A nanobody against a clostridial anti-sigma F factor antagonist

Our target is the anti-sigma F factor antagonist from Clostridia, a protein involved in the control of sporulation.

Here is its sequence: MYLKFDKSLDSLIVHLIGELDHHSAEEVRVKIDDRIERDNITKVILDFSKVTFMDSSGIGAVVGRYKKVSAKGGKICVADVNSSVNRVFELSGLFKIIKKFDNVDEAVRCI

The site is a largely helical surface mixing hydrophobic side chains with serines and lysines. Every structure and outcome here is computed, so experiments could tell a different story.

We start from this nanobody: EVQLVESGGGVVQPGGSLRLSCVASRITLSDREVAWYRQTPGNQRDWLATIFDGDLTIYADSVKGRFTVSRDNAKNTVYLQMNSLRPEDTALYYCRDFDYGYWGQGTLVTVSS

Folding the sequences together gives this model.
Amino acid sequence: MYLKFDKSLDSLIVHLIGELDHHSAEEVRVKIDDRIERDNITKVILDFSKVTFMDSSGIGAVVGRYKKVSAKGGKICVADVNSSVNRVFELSGLFKIIKKFDNVDEAVRCI
Amino acid sequence: EVQLVESGGGVVQPGGSLRLSCVASRITLSDREVAWYRQTPGNQRDWLATIFDGDLTIYADSVKGRFTVSRDNAKNTVYLQMNSLRPEDTALYYCRDFDYGYWGQGTLVTVSS
Repeated sequence: MYLKFDKSLDSLIVHLIGELDHHSAEEVRVKIDDRIERDNITKVILDFSKVTFMDSSGIGAVVGRYKKVSAKGGKICVADVNSSVNRVFELSGLFKIIKKFDNVDEAVRCI
Repeated sequence: EVQLVESGGGVVQPGGSLRLSCVASRITLSDREVAWYRQTPGNQRDWLATIFDGDLTIYADSVKGRFTVSRDNAKNTVYLQMNSLRPEDTALYYCRDFDYGYWGQGTLVTVSS
């Protein structure tokens, strides 16, 4: 798993590359949390365009970021989710609390 | 092997209540995402509710306000409290953890006058 960070307007864009699973979830948590704290971020967009697989550890990492951002009065969303990862979000019910966008540009405009 | 087993189903009158149990063997549920589903014959399983790492719960609109999911860490059990039951709640009910995503046999709930 590799992370790349961008900013657009007041949003932190997190590009996730690879598999979001029990091997990578802790690194994802630590790096995202560090960037949120350093830049006092309240809007987070998770770009899933390069994420091929997600398990329950990945769900936990996403939920943890949701809790952290929500505690600051902010918002988190996901963009560009493939069909297999979309199924994980659907089966967990996460789309009830985390909005999905087709792409990062839409997410930046609409978050 | 890891198994999640549903129990607590039965026959109840409309307006009644039931509490379903989801018990795990060989894993601790306290930090895990556990979801409840139901299925009627000829249909896909419908998601009802999820309890996340201890305190966050979310519900499908069809059951929000009537169903409550909770966790008892001492018993390694997740519960689904179902109140104000309706005939359309009649279904086979399942619980599931995503890492060990096997479907059990379920527990049957029948709401009938």

Numbering runs sequentially along each chain, without an antibody scheme. The binder's CDR1 and CDR3 lie near target I59, CDR2 reaches target V63 through K67, and the framework meets the stretch from target L91 to K96. Each step mutates the binder and is compared with the baseline, the best design so far.

We begin with R32→Q/F52→V. In CDR1, R32 only grazes target S56, while F52 in CDR2 rests against target V63 and L94. The pair makes predicted binding much weaker, and the model cannot place the binder with confidence. Valine may be too short to replace the ring, though the two mutations cannot be separated here.

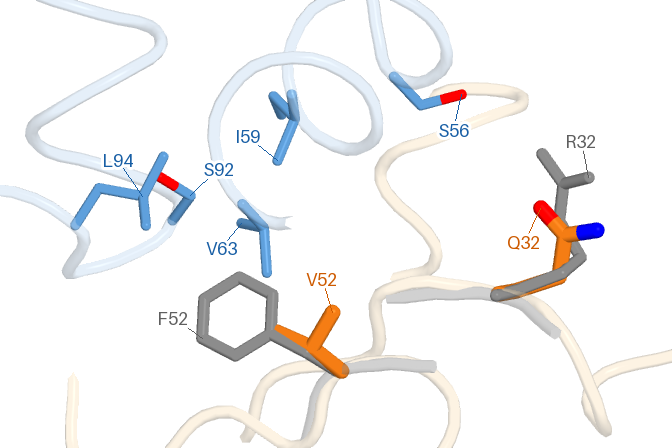
R32→Q/F52→V laid onto the earlier pose near target S56, V63 and L94, with old side chains gray, new ones orange and target residues blue. Dashes in these pictures mark polar contacts in a single prediction; the text follows the consensus of the predictions, so the two can differ.

Next is I58→L in CDR2, where isoleucine lies against target G93 and I97. The prediction is that this is a setback. No reliable pose emerges, so we have no new contacts to inspect. Leucine is the same size but branches farther from the backbone, which suggests that shape matters here.

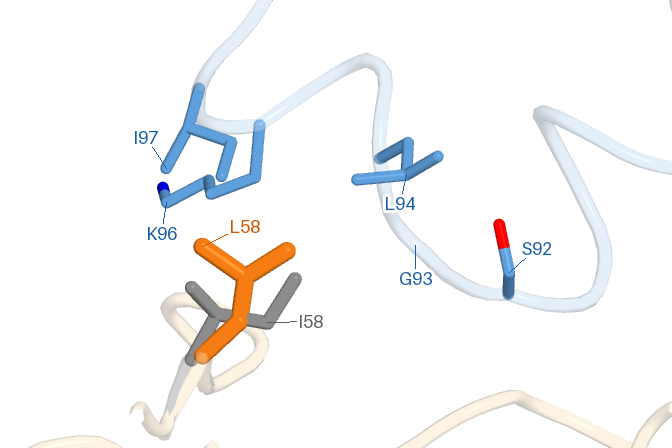
I58→L laid onto the earlier pose, beside target G93 and I97.

Now take E33→F in CDR1, where glutamate leans on target I59. As a result of this mutation, predicted affinity is gained. The ring packs against target S56, I59, L91 and S92, and probably suits this partly greasy patch better than a charge does. That apparently outweighs two side effects: binder D99 loses its hydrogen bond to the backbone of target S56, and binder R96 comes near the like-charged target R87. F33 joins the baseline.

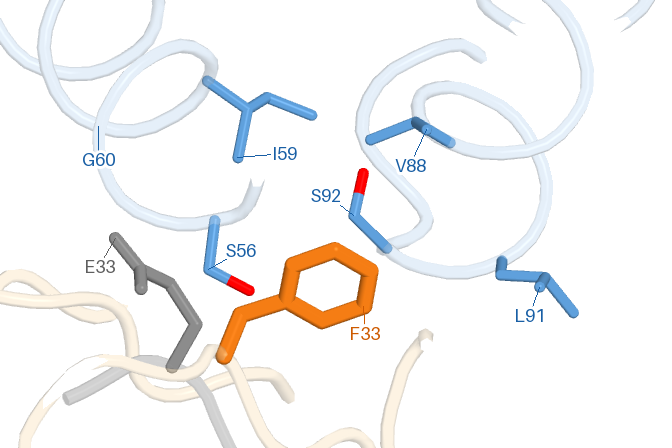
E33→F among target S56, I59, L91 and S92.

In D31→P/T50→G, the CDR1 aspartate brushes target S56 and S57, and the CDR2 threonine packs on target S92 and hydrogen-bonds to its backbone. Introducing the pair is expected to lower binding. Neither replacement holds a steady contact, and binder F52 loses its packing on target I59. The missing hydrogen bond is a plausible cause, but proline could also be constraining CDR1.

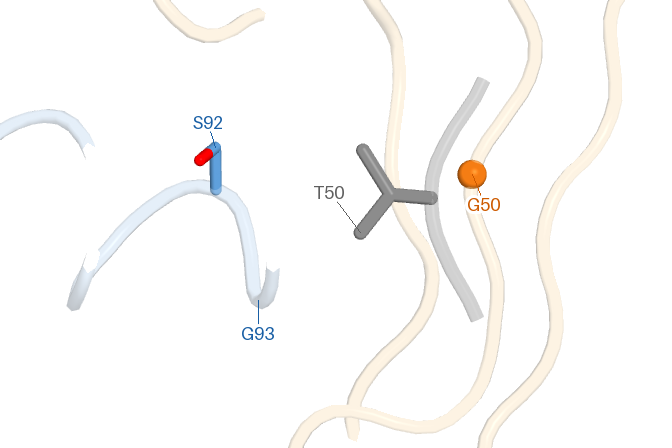
T50→G beside target S92 and G93.

R32→T replaces the arginine that just reaches target S56. Modelled binding is about level with the baseline, which we keep. Threonine makes no lasting contact, so the long, charged side chain seems to have been contributing little.

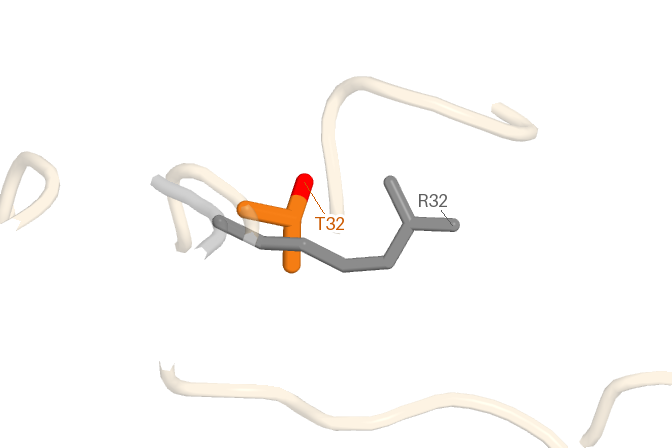
R32→T with the old binder laid onto the new pose, and no target residue close enough to draw.

F33→D changes the ring that sits against target S56, I59, L91 and S92. This makes computed binding far weaker, and the pose becomes uncertain. A short, charged side chain presumably cannot cover the hydrophobic surface, and is costly to strip of water.

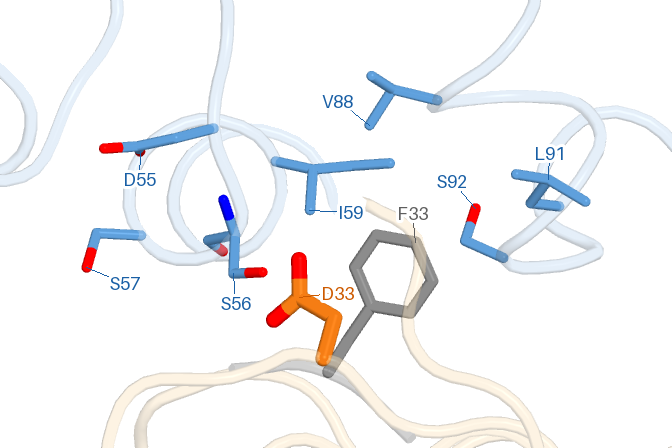
F33→D laid onto the earlier pose, near target D55, S56, I59 and L91.

F33→W starts from the same phenylalanine and the same contacts. The model rates it a large setback. Tryptophan keeps target S56 and I59, but reaches target D55 and V88 in place of L91 and S92. Being aromatic is apparently not enough, and the double ring may be too big to settle where phenylalanine does.

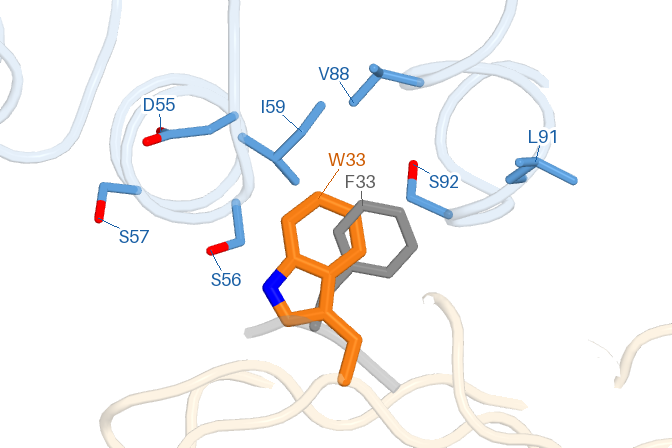
F33→W among target D55, S56, I59 and V88.

We turn to D31→N/Y100→S. D31 lightly touches target S56 and S57, and Y100 in CDR3 has no steady partner on the target. With this pair, predicted affinity is gained. Neither new residue holds on to the target, and binder F52 loses its packing on target I59. Binder R96 no longer sits close to target R87, but that also happened in steps that brought no gain, so the contacts leave this unexplained. Both mutations enter the baseline.

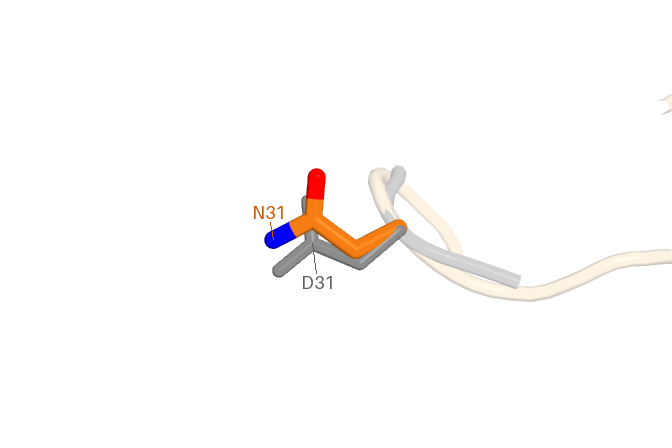
D31→N with the old binder laid onto the new pose, and no target residue within drawing range.

I58→L/F98→L alters the isoleucine on target G93 and I97, along with the CDR3 ring on target I59, L91 and S92. Introducing both is predicted to lower binding sharply. There is no trustworthy pose. Since I58→L was unfavorable by itself, we cannot say how much comes from losing the ring.

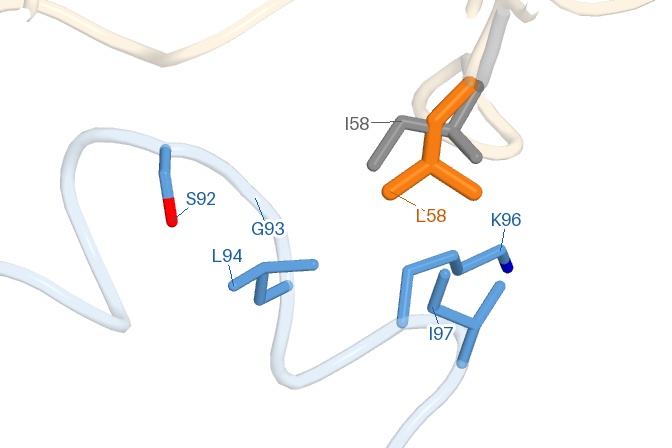
I58→L laid onto the earlier pose, with target G93, K96 and I97 nearby.

In R32→N/F98→L, the arginine has no stable target contact by now, and F98 again starts on target I59, L91 and S92. Computed binding is far down against the baseline. The binder shifts, leaving L98 only skimming target I59, G60, V63 and S92, and N32 grazing target K67. Binder F33 slides from target I59 and G60 to V63 and Y66, and binder F52 leaves target L94. Perhaps the F98 ring helps seat the whole binder, although it is not the only change.

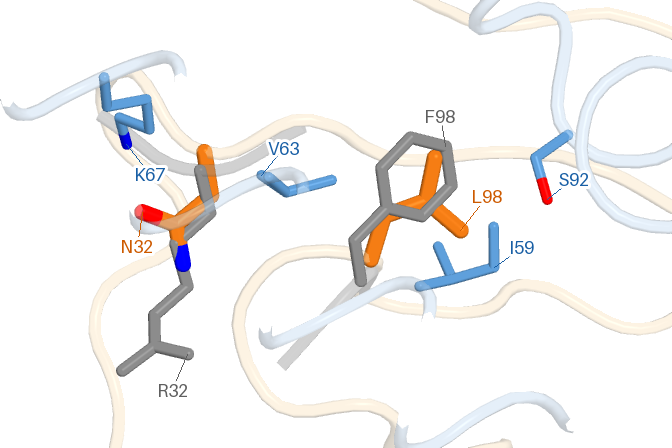
R32→N/F98→L with the old binder laid onto the new pose, near target I59, V63, K67 and S92.

D99→N concerns a CDR3 aspartate that hydrogen-bonds to target S56. It makes predicted binding essentially no different, and the baseline stays. Asparagine keeps that bond, suggesting that a neutral polar group serves as well as a charged one.

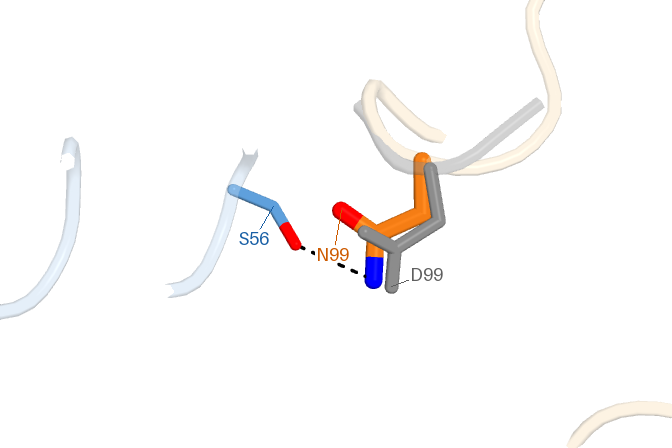
D99→N beside target S56.

F52→Y/F98→H changes the ring on target V63 and L94 and the ring on target I59, L91 and S92. By the model's estimate, this is a wash, so neither mutation is kept. The pose moves, however. Y52 packs on target I59, V63 and S92 and hydrogen-bonds to that serine's side chain and backbone, while H98 lies on target V88. CDR1 forms backbone hydrogen bonds to target S56 and S57, but binder F33 leaves target I59 and G60. New polar contacts may be offsetting lost packing.

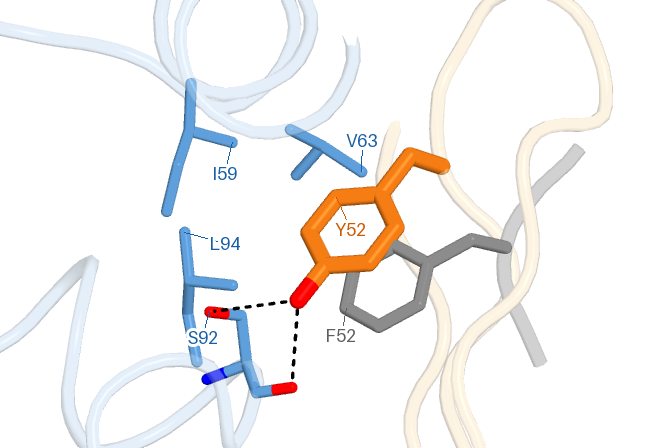
F52→Y among target I59, V63, S92 and L94.

S30→R/G54→E changes a CDR1 and a CDR2 residue, neither in steady contact with the target. As a result, predicted affinity rises. The new side chains have no steady contacts either. Nearby, binder L56 gains packing on target I97, and binder D53 loses a backbone hydrogen bond to target K67. An indirect adjustment of CDR2 is possible, but the contacts offer no clear reason. We carry both forward.

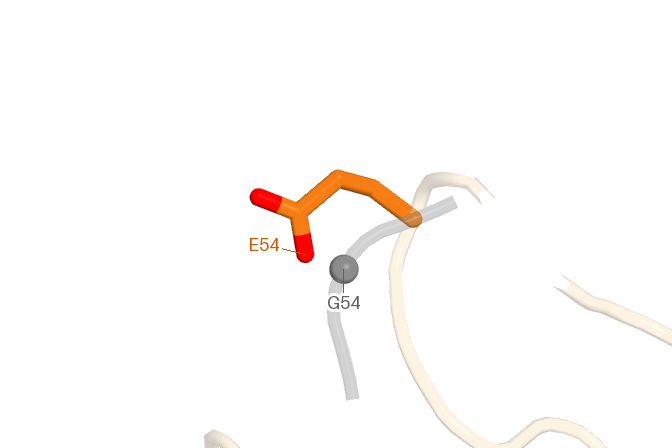
G54→E, with no target residue near enough to appear.

With D55→Y/F98→I, the binder's CDR2 aspartate starts out just touching target K67, and F98 covers target I59, L91 and S92. Introducing these is expected to lower binding greatly. Y55 finds no steady partner and I98 retains only target S92, though binder D99 draws closer to target S56. Uncovering the target's hydrophobic side chains is a likely cost, and removing a negative charge near the lysine might add to it.

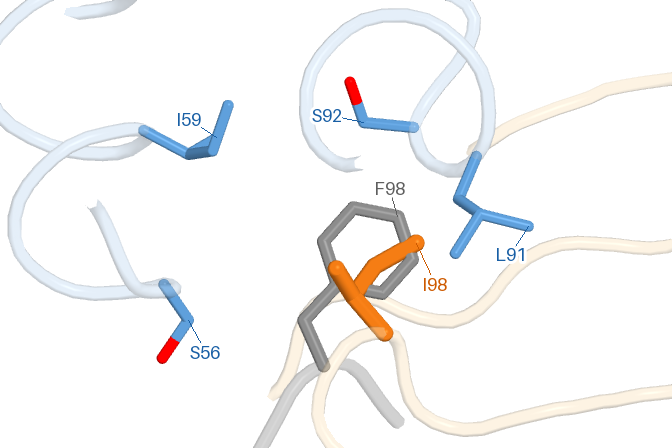
F98→I near target S56, I59, L91 and S92.

Now consider F33→H/L56→F. In this baseline, F33 lies on target I59 and G60, and L56 in CDR2 on target Y66 and I97. Modelled binding goes up. H33 packs on target S56 and I59 and hydrogen-bonds to the backbone of S56. F56 keeps the leucine's partners and adds target V63 and K67, while the salt bridge to K67 passes from binder D53 to E54. Histidine offers a compact ring with a polar edge, and phenylalanine a broader face than leucine, so either could be helping. Together they become the baseline.

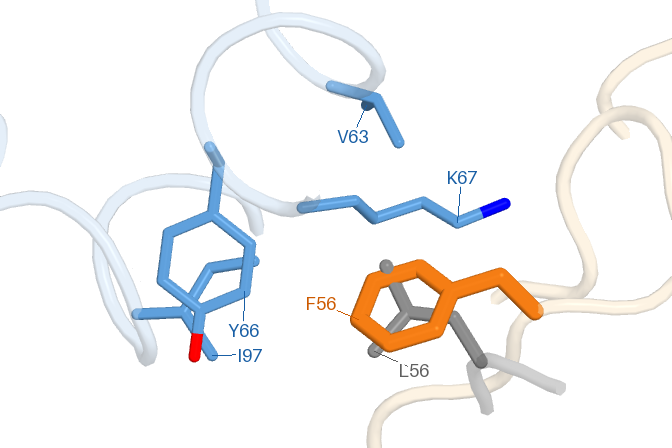
L56→F against target V63, Y66, K67 and I97.

F52→L replaces a ring that now spans target I59, V63 and L94. This makes predicted binding much weaker. Leucine reaches only V63, and other contacts loosen: binder H33 loses packing on target S56, W47 on target S92 and I58 on target G93. With F52 changed alone, we can infer that a smaller aliphatic side chain fills this space poorly.

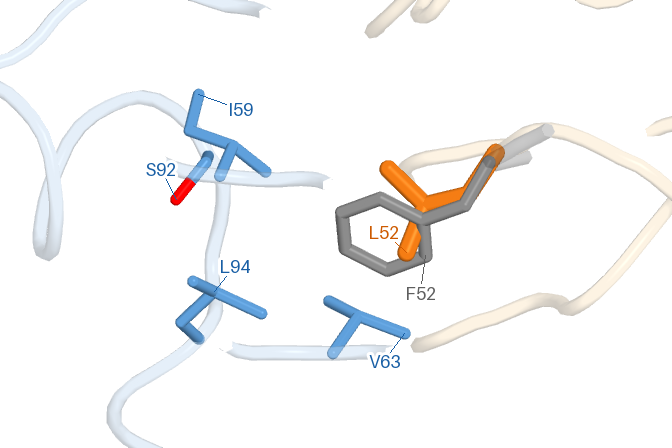
F52→L among target I59, V63 and L94.

N31→D/E54→G restores two starting residues. N31 has no steady target contact, while E54 forms the salt bridge with target K67. The computed result is a wash, and the baseline stands. Neither D31 nor G54 engages the target steadily, so that salt bridge appears dispensable, perhaps because water competes well for such charges.

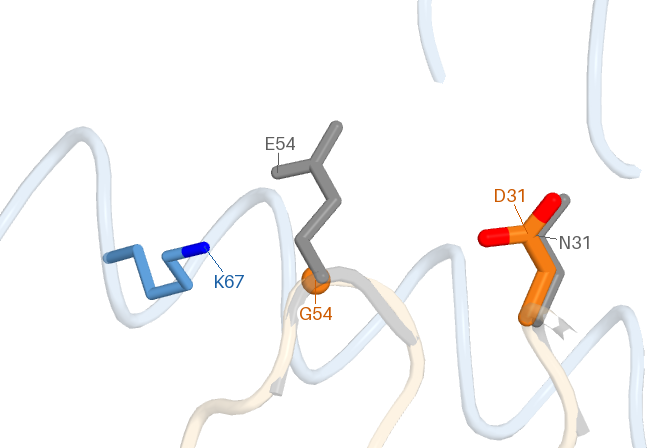
N31→D/E54→G, with target K67 shown.

F52→Y, this time alone, adds a hydroxyl to the ring on target I59, V63 and L94. As a result, predicted affinity drops. Tyrosine keeps that packing and even hydrogen-bonds to the backbone of target S92, so the contacts do not explain the loss. Burying the hydroxyl may cost more than the bond repays in this pose, whereas the earlier, neutral result came with H98 and a shifted binder.

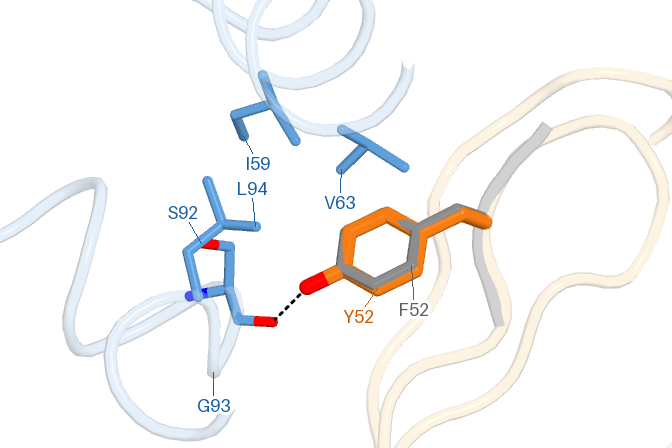
F52→Y near target I59, V63, S92 and L94.

The best design overall is the baseline reached with F33→H/L56→F. It differs from the start by S30→R/D31→N/E33→H/G54→E/L56→F/Y100→S, has a confidently modelled interface, and is predicted to bind far better.

Here is that design: EVQLVESGGGVVQPGGSLRLSCVASRITLRNRHVAWYRQTPGNQRDWLATIFDEDFTIYADSVKGRFTVSRDNAKNTVYLQMNSLRPEDTALYYCRDFDSGYWGQGTLVTVSS

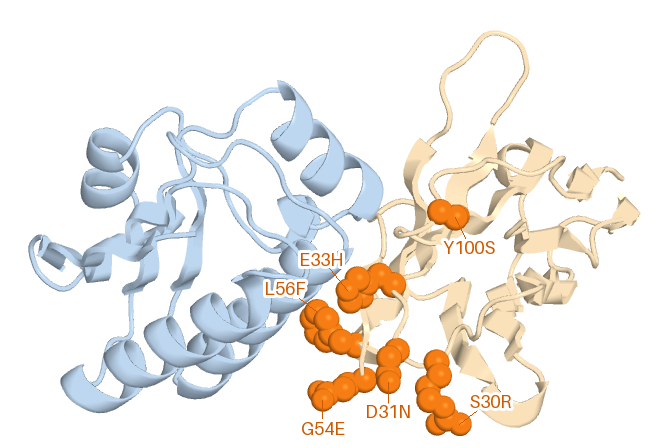
The final complex, with the target pale blue, the binder pale orange and side chains that differ from the start as orange spheres.

So what does this target want? The predictions favor well-fitted rings over its hydrophobic surface. Binder position 52 does best with phenylalanine, on target I59, V63 and L94. Position 33 suits phenylalanine or, alongside F56, histidine, and F56 itself covers target V63, Y66, K67 and I97. Position 58 prefers isoleucine against target G93 and I97. Phenylalanine also looks safest at 98, on target I59, L91 and S92, although it was never changed alone.

Around this core, the modelled binder keeps Y37 and T50 hydrogen-bonded to the backbones of target L91 and S92, respectively, W47 packed around target G93, and D61 paired with target K96. Of these, only T50 was varied, and not by itself. Position 99 accepts aspartate or asparagine opposite target S56, and the salt bridge from E54 seems optional.

The predictions argue against aspartate or tryptophan at 33, leucine at 58, leucine or a lone change to tyrosine at 52, and probably aliphatic replacements at 98. On this surface they favor a side chain of the right shape over an extra hydrogen bond or charge pair.